Interviewer: Which surface of the target does this nanobody cover?

Designer: A mostly helical, glutamate-rich face of an EthD family reductase from Halobacteria, along with a neighbouring loop. Every structure and change in binding we discuss comes from a model's predictions, with nothing measured in the lab.

Interviewer: The target sequence is: MTKLAITLRRREGTSFEEFREYYREEHAPLAADLPGLERYAVSFPSDPESASYDALAELYFPDGETMAAAFDSDLGREVTTDAETFADMDAAERVVLEEDVVVD

The starting nanobody is: QVQLQESGGGLVQPGGSLRLSCAASGFTFSRYPMYWVRQAPEKGLEWVSTISRSGKFKYYKDSVKGRFTVSRDNAKNTLYLQMNSLKPEDAAQYYCARRIPGIGYNLENMYRGQGTQVTVSS

The two are predicted to dock like this:
Amino acid sequence: MTKLAITLRRREGTSFEEFREYYREEHAPLAADLPGLERYAVSFPSDPESASYDALAELYFPDGETMAAAFDSDLGREVTTDAETFADMDAAERVVLEEDVVVD
Amino acid sequence: QVQLQESGGGLVQPGGSLRLSCAASGFTFSRYPMYWVRQAPEKGLEWVSTISRSGKFKYYKDSVKGRFTVSRDNAKNTLYLQMNSLKPEDAAQYYCARRIPGIGYNLENMYRGQGTQVTVSS
């Protein structure tokens, strides 16, 4: 199982509440339909003012090929484009991970 | 085929109002954020406003905040721009625009219509 983790920051001049509402109401429902997506969570800091980013997205795919195909799809391109509406994508950090579950 | 058709431009006096419309077809309108951009003579394209897919989230260039209101009717596949308190510097060709998926943000690289002319007499 392949995991994609993305840290995101809101656009300059927007509030954390606007960013979180957009993510929950507009962006996450769009991204939830990505082909081959098996698990998807979006987490927000408990204390946004002291945090180094405004959200953590975690997306799970069967493998790297499925993940690549998802983001190359028409919907994958729409998801990436929509992110620029509400997030500072230049500040976003992406990493592909192999997850070891220590406690289930 | 993505098609966008702007209308509602015209000649107004300073302080006047206009309402622009944009009829969209050839795509699922409600699935895309929409943009208003404008171009004055001797100037490049300038972003004016963005509205989210649902219409709930609206963003404006600072110089038009409080004067312009973007809205959409997803049942009618129509985007609107209400422009109040118009100034000479608002005179431009106005376009509605949609991002091209997979292309980085660039006002030159969007689907847009033919535009509608807004002229403010001085």
């Amino acid at each position: 199982m392949t995991k994609l983790a993305i840290t995101l920051r809101r656009r300059e001049g927007t509030s954390f509440e606007e960013f979180r509402e957009y993510y929950r109401e507009e962006h996450a429902p769009l991204a939830a339909d990505l082909p081959g997506l098996e698990r998807y969570a979006v987490s927000f800091p408990s204390d946004p003012e002291s945090a180094s980013y405004d959200a953590l997205a975690e997306l799970y795919f069967p493998d790297g090929e499925t993940m690549a195909a998802a983001f190359d799809s028409d919907l994958g391109r729409e998801v990436t484009t929509d992110a620029e509406t509400f997030a500072d994508m230049d500040a976003a950090e992406r990493v592909v991970l192999e997850e070891d579950v220590v406690v289930d | 085929q993505v098609q966008l058709q702007e209308s509602g431009g015209g000649l107004v006096q300073p302080g006047g109002s206009l309402r622009l419309s944009c009829a969209a077809s050839g795509f699922t309108f409600s699935r895309y954020p929409m943009y208003w951009v404008r171009q004055a003579p001797e100037k490049g394209l300038e972003w004016v406003s963005t509205i989210s897919r649902s219409g709930k989230f609206k963003y404006y260039k600072d110089s038009v905040k409080g004067r312009f209101t973007v809205s959409r009717d997803n049942a009618k596949n129509t985007l609107y721009l209400q422009m109040n308190s118009l100034k000479p510097e608002d005179a431009a060709q106005y376009y509605c625009a949609r991002r091209i998926p997979g292309i980085g943000y660039n006002l030159e690289n969007m689907y847009r219509g033919q535009g509608t002319q807004v002229t403010v007499s001085s």

Numbering runs sequentially along each chain, without an antibody scheme. What does P101D do in the binder's CDR3 loop?

Designer: Predicted binding is about unchanged, so the starting design stays. Pro101 rests against the target's Arg77 and Glu78. Aspartate still touches Glu78 but brings like charges together, and the binder's Tyr32 loses its hydrogen bond to that glutamate. The contacts don't explain why this is tolerated.

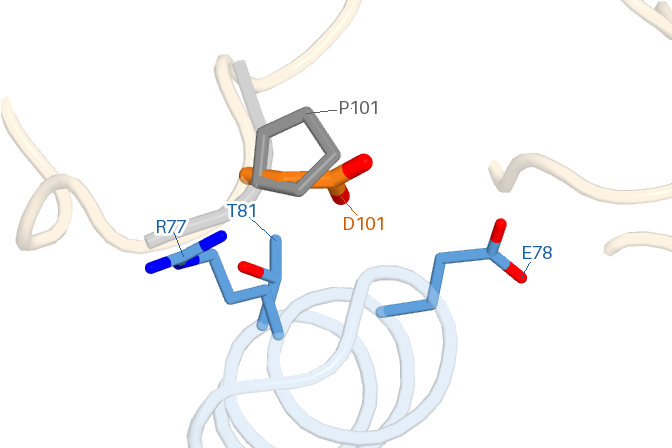
P101D is shown near target Arg77, Glu78 and Thr81, with the old side chain gray, the new one orange and target residues blue. Only one of the repeated predictions is pictured each time, with dashes for its possible hydrogen bonds; the description keeps to bonds found in a majority of the models.

Interviewer: What about S54K, in CDR2?

Designer: It is predicted to diminish binding. Ser54 hydrogen-bonds to the target's Glu26 through its backbone and side chain, while the variant has no reliable pose. Lysine might seem a natural partner for glutamate, but this spot probably suits a short hydroxyl better than a long, charged chain.

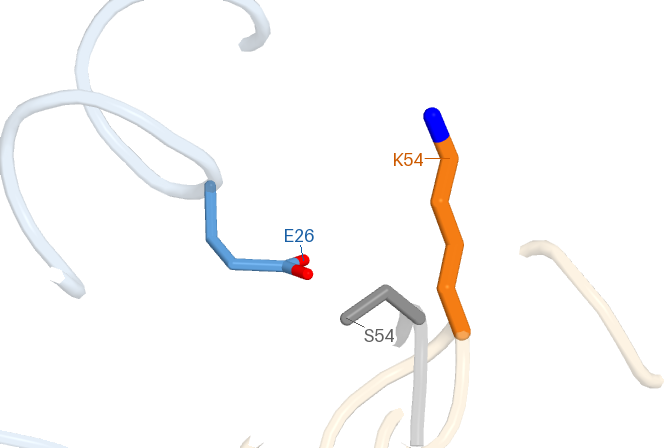
S54K is shown beside target Glu26.

Interviewer: And R53P, next door?

Designer: That variant is far less likely to bind, by the model. Arg53 forms a salt bridge with the target's Glu26, hydrogen-bonds to its backbone and lies against Leu30. The new pose is uncertain, but proline lacks the reach and charge for that job and may also distort the loop.

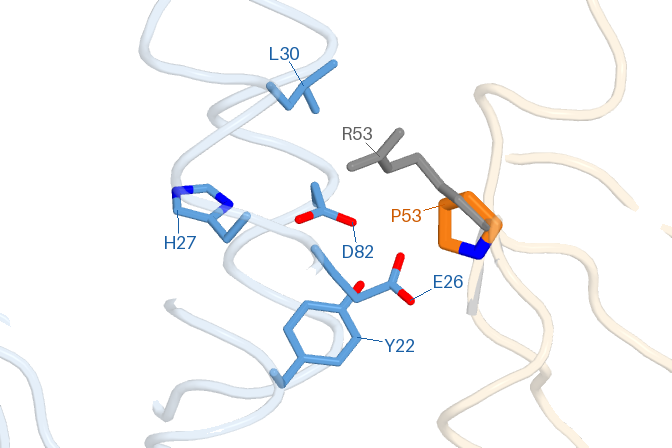
R53P is laid onto the earlier design's pose, near target Glu26, Leu30 and Asp82.

Interviewer: How does S52G/I100T fare?

Designer: The pair is predicted to diminish binding. Ser52 in CDR2 sits against the target's Tyr22 and Glu26, while Ile100 in CDR3 only grazes Thr81. Glycine could remove a snug contact and loosen CDR2, but with simultaneous replacements and no dependable pose, neither can take the blame.

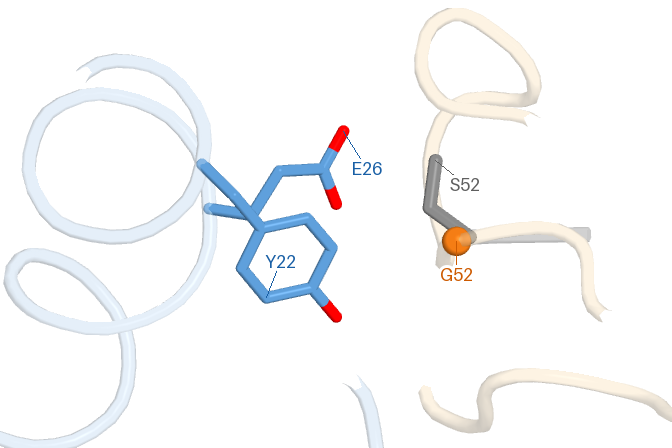
S52G is shown with target Tyr22 and Glu26.

Interviewer: What happens with R31D, in CDR1?

Designer: By the model, it is less likely to bind than the starting design. Arg31 makes a salt bridge with the target's Glu78. The variant cannot be placed with confidence, but reversing the charge presumably turns that attraction into repulsion.

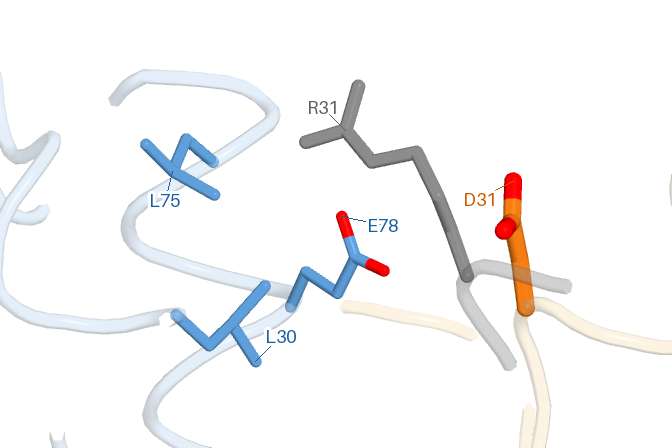
R31D is shown near target Leu30, Leu75 and Glu78.

Interviewer: And R99E, in CDR3?

Designer: This replacement is predicted to diminish binding. Arg99 leans on the target's Thr81 and pairs with Glu84. No clear pose emerges, though a plausible cost is the arrival of a negative charge beside Glu84.

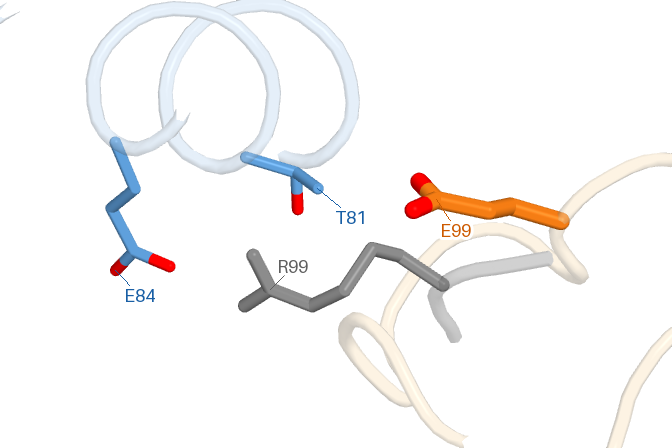
R99E is shown with target Thr81 and Glu84.

Interviewer: What does P33T do in CDR1?

Designer: It makes the nanobody less likely to bind, by the model. Pro33 only brushes the target's Tyr22, Asp82 and Thr85, and the variant's placement is uncertain, so the contacts explain little. Proline's rigid ring may help shape the loop.

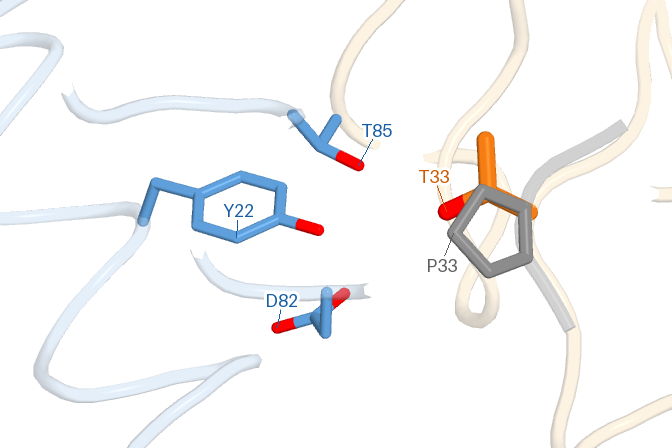
P33T is shown among target Tyr22, Asp82 and Thr85.

Interviewer: How about R99P?

Designer: It is predicted to boost binding, and this becomes the best design so far. Proline keeps the contact with the target's Thr81 and gives up the salt bridge to Glu84, while the binder's Lys56 gains one with Glu21. Proline may steady CDR3 in a useful shape. Since arginine is dispensable here, R99E probably suffers from what glutamate introduces more than from the lost bridge.

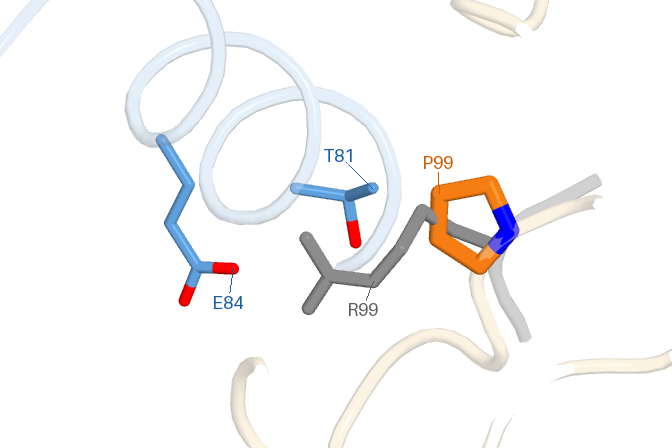
R99P is shown beside target Thr81 and Glu84.

Interviewer: With R99P carried forward, what does I100V/G104K do?

Designer: The variant is more likely to bind, by the model, and both replacements are kept. Ile100 has no persistent contact in this background, and valine just skims the target's Thr81. Gly104 lightly touches Glu84, whereas lysine reaches Asp90 for a salt bridge. That charge pairing is an appealing explanation, but neither replacement is tested alone.

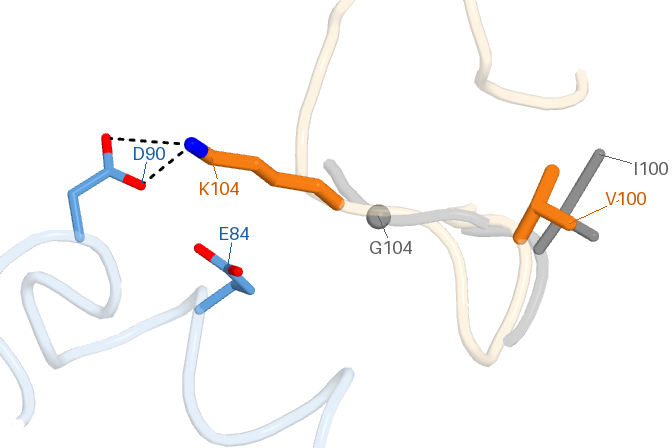
I100V/G104K is shown with target Glu84 and Asp90.

Interviewer: What comes of K56D, in CDR2?

Designer: It is predicted to diminish binding sharply against the best design so far. Lys56 forms salt bridges with the target's Glu21 and Glu25, about a helical turn apart. The variant has no trustworthy pose, but aspartate would be expected to repel the glutamates that lysine attracts.

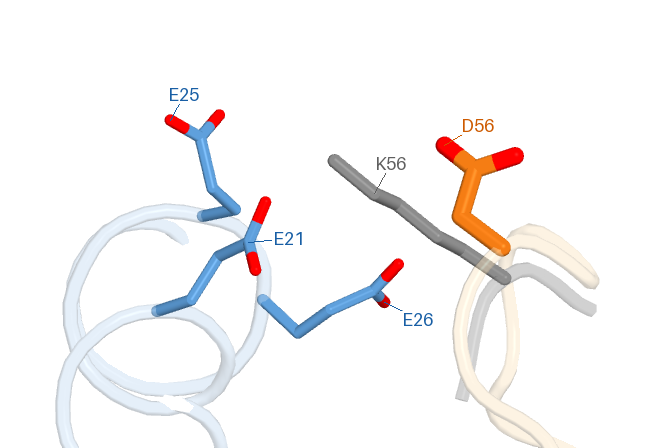
K56D is shown near target Glu21, Glu25 and Glu26.

Interviewer: And R31D on this newer background?

Designer: Here it is far less likely to bind, by the model. Arg31 still pairs with the target's Glu78, and aspartate again leaves the pose unresolved. The CDR3 replacements apparently cannot make up for a charge reversal there.

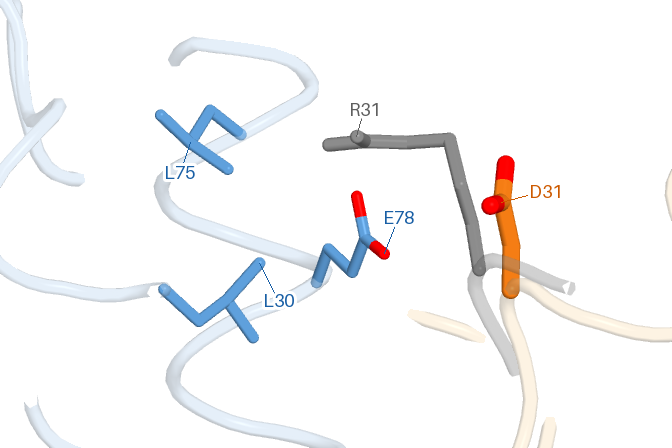
R31D is shown with target Leu30, Leu75 and Glu78.

Interviewer: What about R53V?

Designer: Valine is predicted to diminish binding greatly. Arg53 now has salt bridges to the target's Glu26 and Asp82, besides its backbone hydrogen bond and its contact with Leu30. There is no firm pose to inspect. Since valine and proline both fare badly, losing arginine's long, charged side chain seems a better explanation than proline's backbone constraint alone.

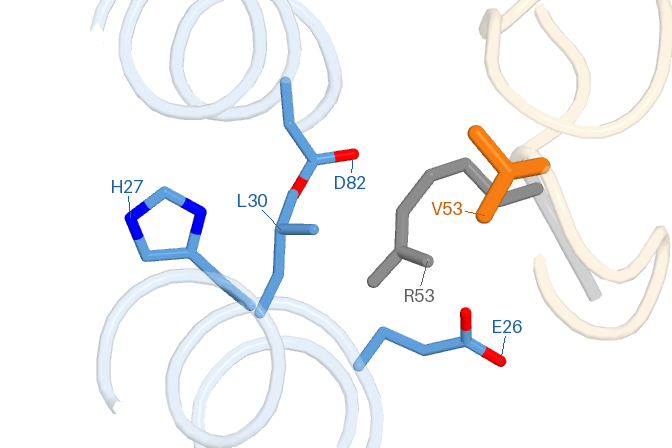
R53V is shown among target Glu26, His27, Leu30 and Asp82.

Interviewer: How does P101L turn out?

Designer: It is predicted to boost binding and joins the best design so far. Proline at this stage rests only on the target's Arg77, while leucine spreads across Arg77, Glu78 and Thr81. Even charged and polar side chains have carbon-rich portions, which leucine probably covers well. The binder's Tyr59 also gains contact with Arg11. The improvement comes despite the binder's Tyr32 losing its contact with Glu78, and Arg53 its salt bridge with Glu26.

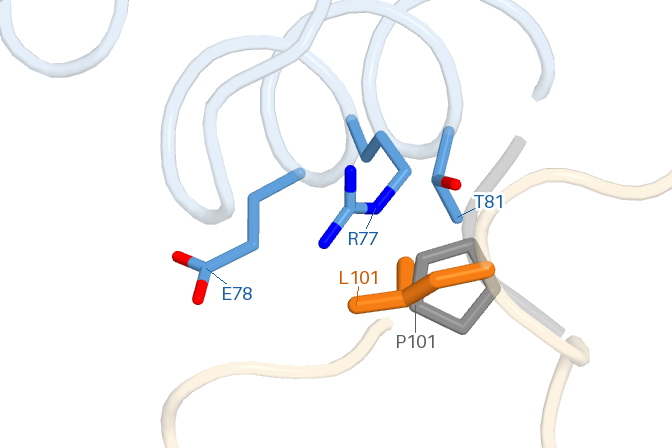
P101L is shown against target Arg77, Glu78 and Thr81.

Interviewer: And T50M, at the start of CDR2?

Designer: By the model, that variant is much less likely to bind. Thr50 hardly reaches the target's Arg11 and Thr85, whereas methionine settles against Thr85. The binder's Ser52 and Phe57 gain contacts with Glu26 and Glu25 respectively, while Tyr59 loses Arg11. These changes don't readily explain so large a drop, though the extra bulk may shift how the nanobody sits.

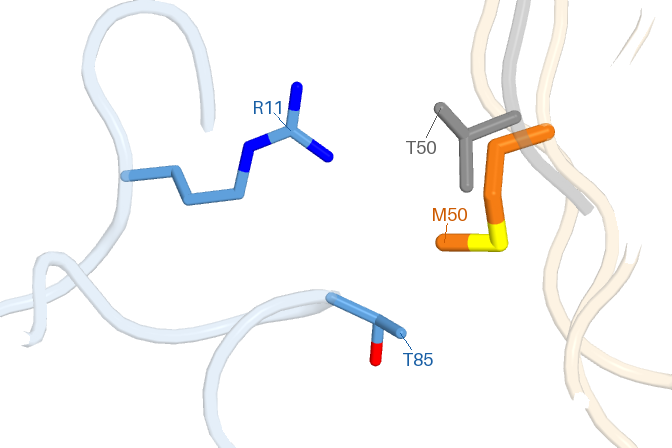
T50M is shown with target Arg11 and Thr85.

Interviewer: What does L101G do?

Designer: It is predicted to diminish binding severely. Leucine's coverage of the target's Arg77, Glu78 and Thr81 shrinks to faint touches on Arg77 and Thr81. The binder's Arg31 and Tyr32 gain packing against Glu78, and Pro33 against Thr81, without compensating. Glycine probably leaves that helical patch exposed and makes CDR3 floppier.

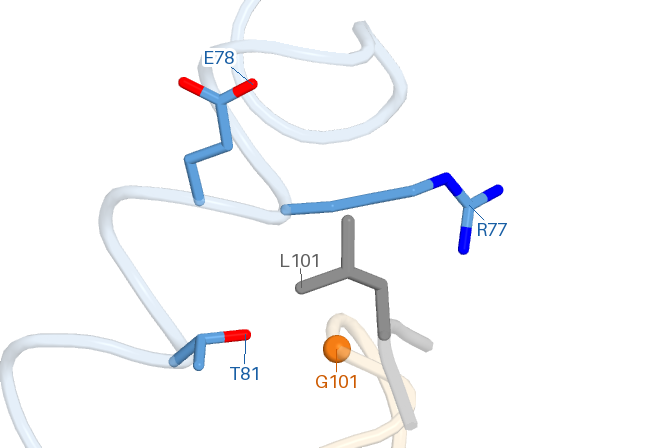
L101G is shown near target Arg77, Glu78 and Thr81.

Interviewer: How about K56N/G102E?

Designer: This pair leaves the nanobody far less likely to bind, by the model, and without a convincing pose. Neutral asparagine cannot reproduce Lys56's salt bridges to the target's Glu21 and Glu25. Gly102 only grazes Arg77, and although glutamate might pair with that arginine, it also brings negative charge toward an acidic face. Either replacement could be responsible.

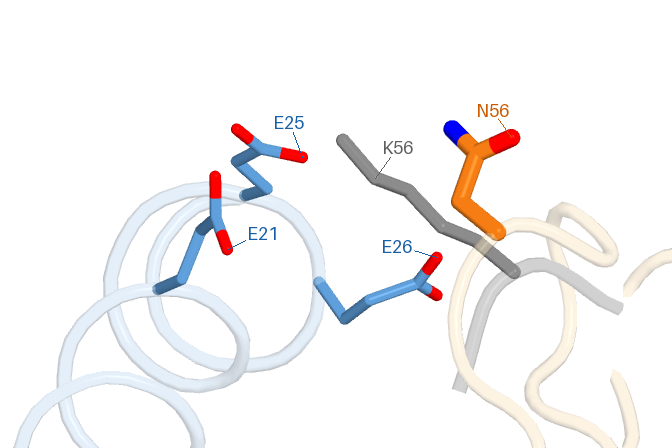
K56N is shown with target Glu21, Glu25 and Glu26.

Interviewer: What happens with F57S/Y59Q, in CDR2?

Designer: Together they are predicted to diminish binding steeply. Phe57 lies across the target's Glu18, Glu21, Tyr22 and Glu26, and Tyr59 covers Arg11, Thr14 and Glu18. The variant's position is uncertain, but smaller polar side chains probably cannot supply the broad surfaces of those rings. Their separate contributions are unknown.

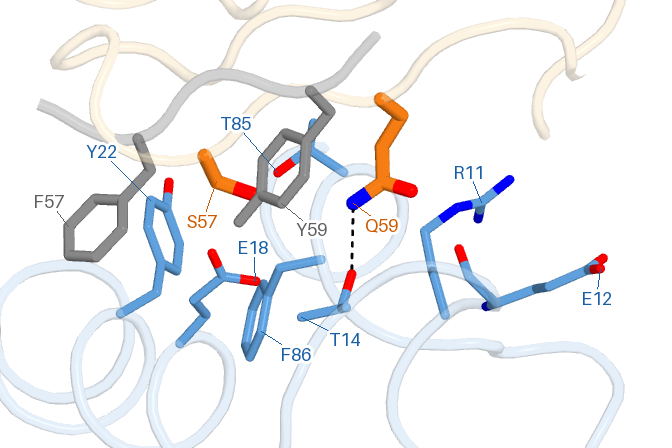
F57S/Y59Q is shown with target residues including Arg11, Thr14, Glu18 and Tyr22.

Interviewer: And L101P/K104P?

Designer: That variant is much less likely to bind, by the model. Pro101 retains the target's Arg77 but loses leucine's contacts with Glu78 and Thr81. Lys104 by now only brushes Asp90, and proline there skims Glu84. Lost leucine packing fits the earlier results, though Pro104 may also bend the loop unfavorably.

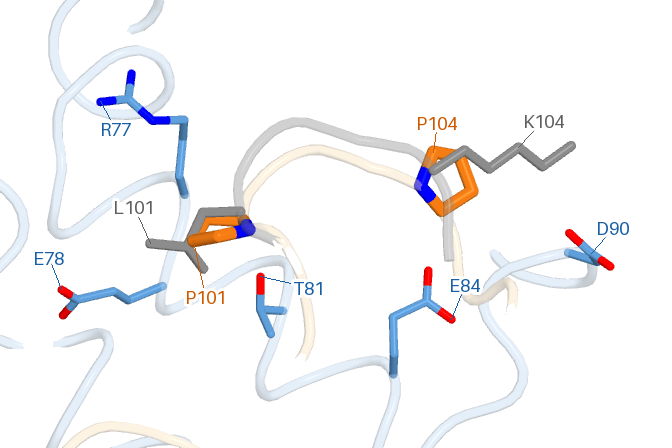
L101P/K104P is shown near target Arg77, Glu78, Thr81, Glu84 and Asp90.

Interviewer: Which design comes out best overall?

Designer: The one carrying R99P/I100V/P101L/G104K, all in CDR3. It is far more likely to bind than the start, by the model, and its interface is predicted with confidence.

Its sequence is: QVQLQESGGGLVQPGGSLRLSCAASGFTFSRYPMYWVRQAPEKGLEWVSTISRSGKFKYYKDSVKGRFTVSRDNAKNTLYLQMNSLKPEDAAQYYCARPVLGIKYNLENMYRGQGTQVTVSS

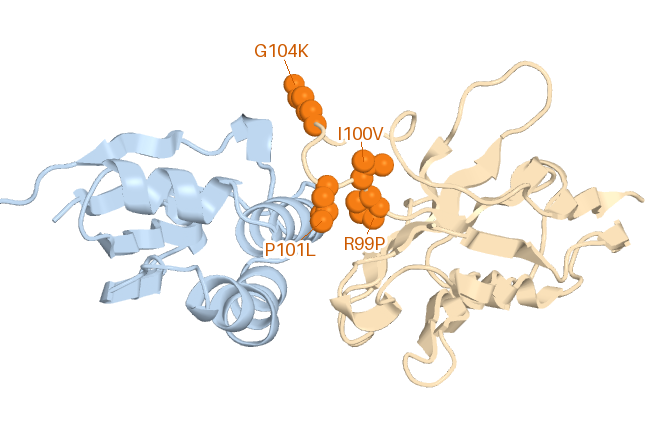
The whole final complex is shown with the target pale blue, the binder pale orange and the side chains that differ from the start as orange spheres.

Interviewer: So what does this target want from a binder?

Designer: The predictions favor positive side chains placed against particular target acids: the binder's Arg31 at Glu78, Lys56 at Glu21 and Glu25, and Arg53 at Asp82 and the backbone of Glu26. Around the target's Glu26 side chain they favor the binder's small hydrogen-bonding Ser52 and Ser54, with aromatic Phe57 and Tyr59 covering the adjoining helix and loop. The binder's Pro33, Trp47 and Tyr105 add packing against Thr85, Arg11 and Glu84 respectively.

In CDR3, they favor proline at 99 and leucine at 101, lying on the target helix that carries Arg77 and Thr81. Val100 and Lys104 are supported only as a pair.

They argue against acids at binder positions 31, 56 and 99, short nonpolar residues at 53, threonine at 33 and glycine at 101. Positive charge and bulk also have to fit their site, since lysine at 54 and methionine at 50 are both predicted to diminish binding.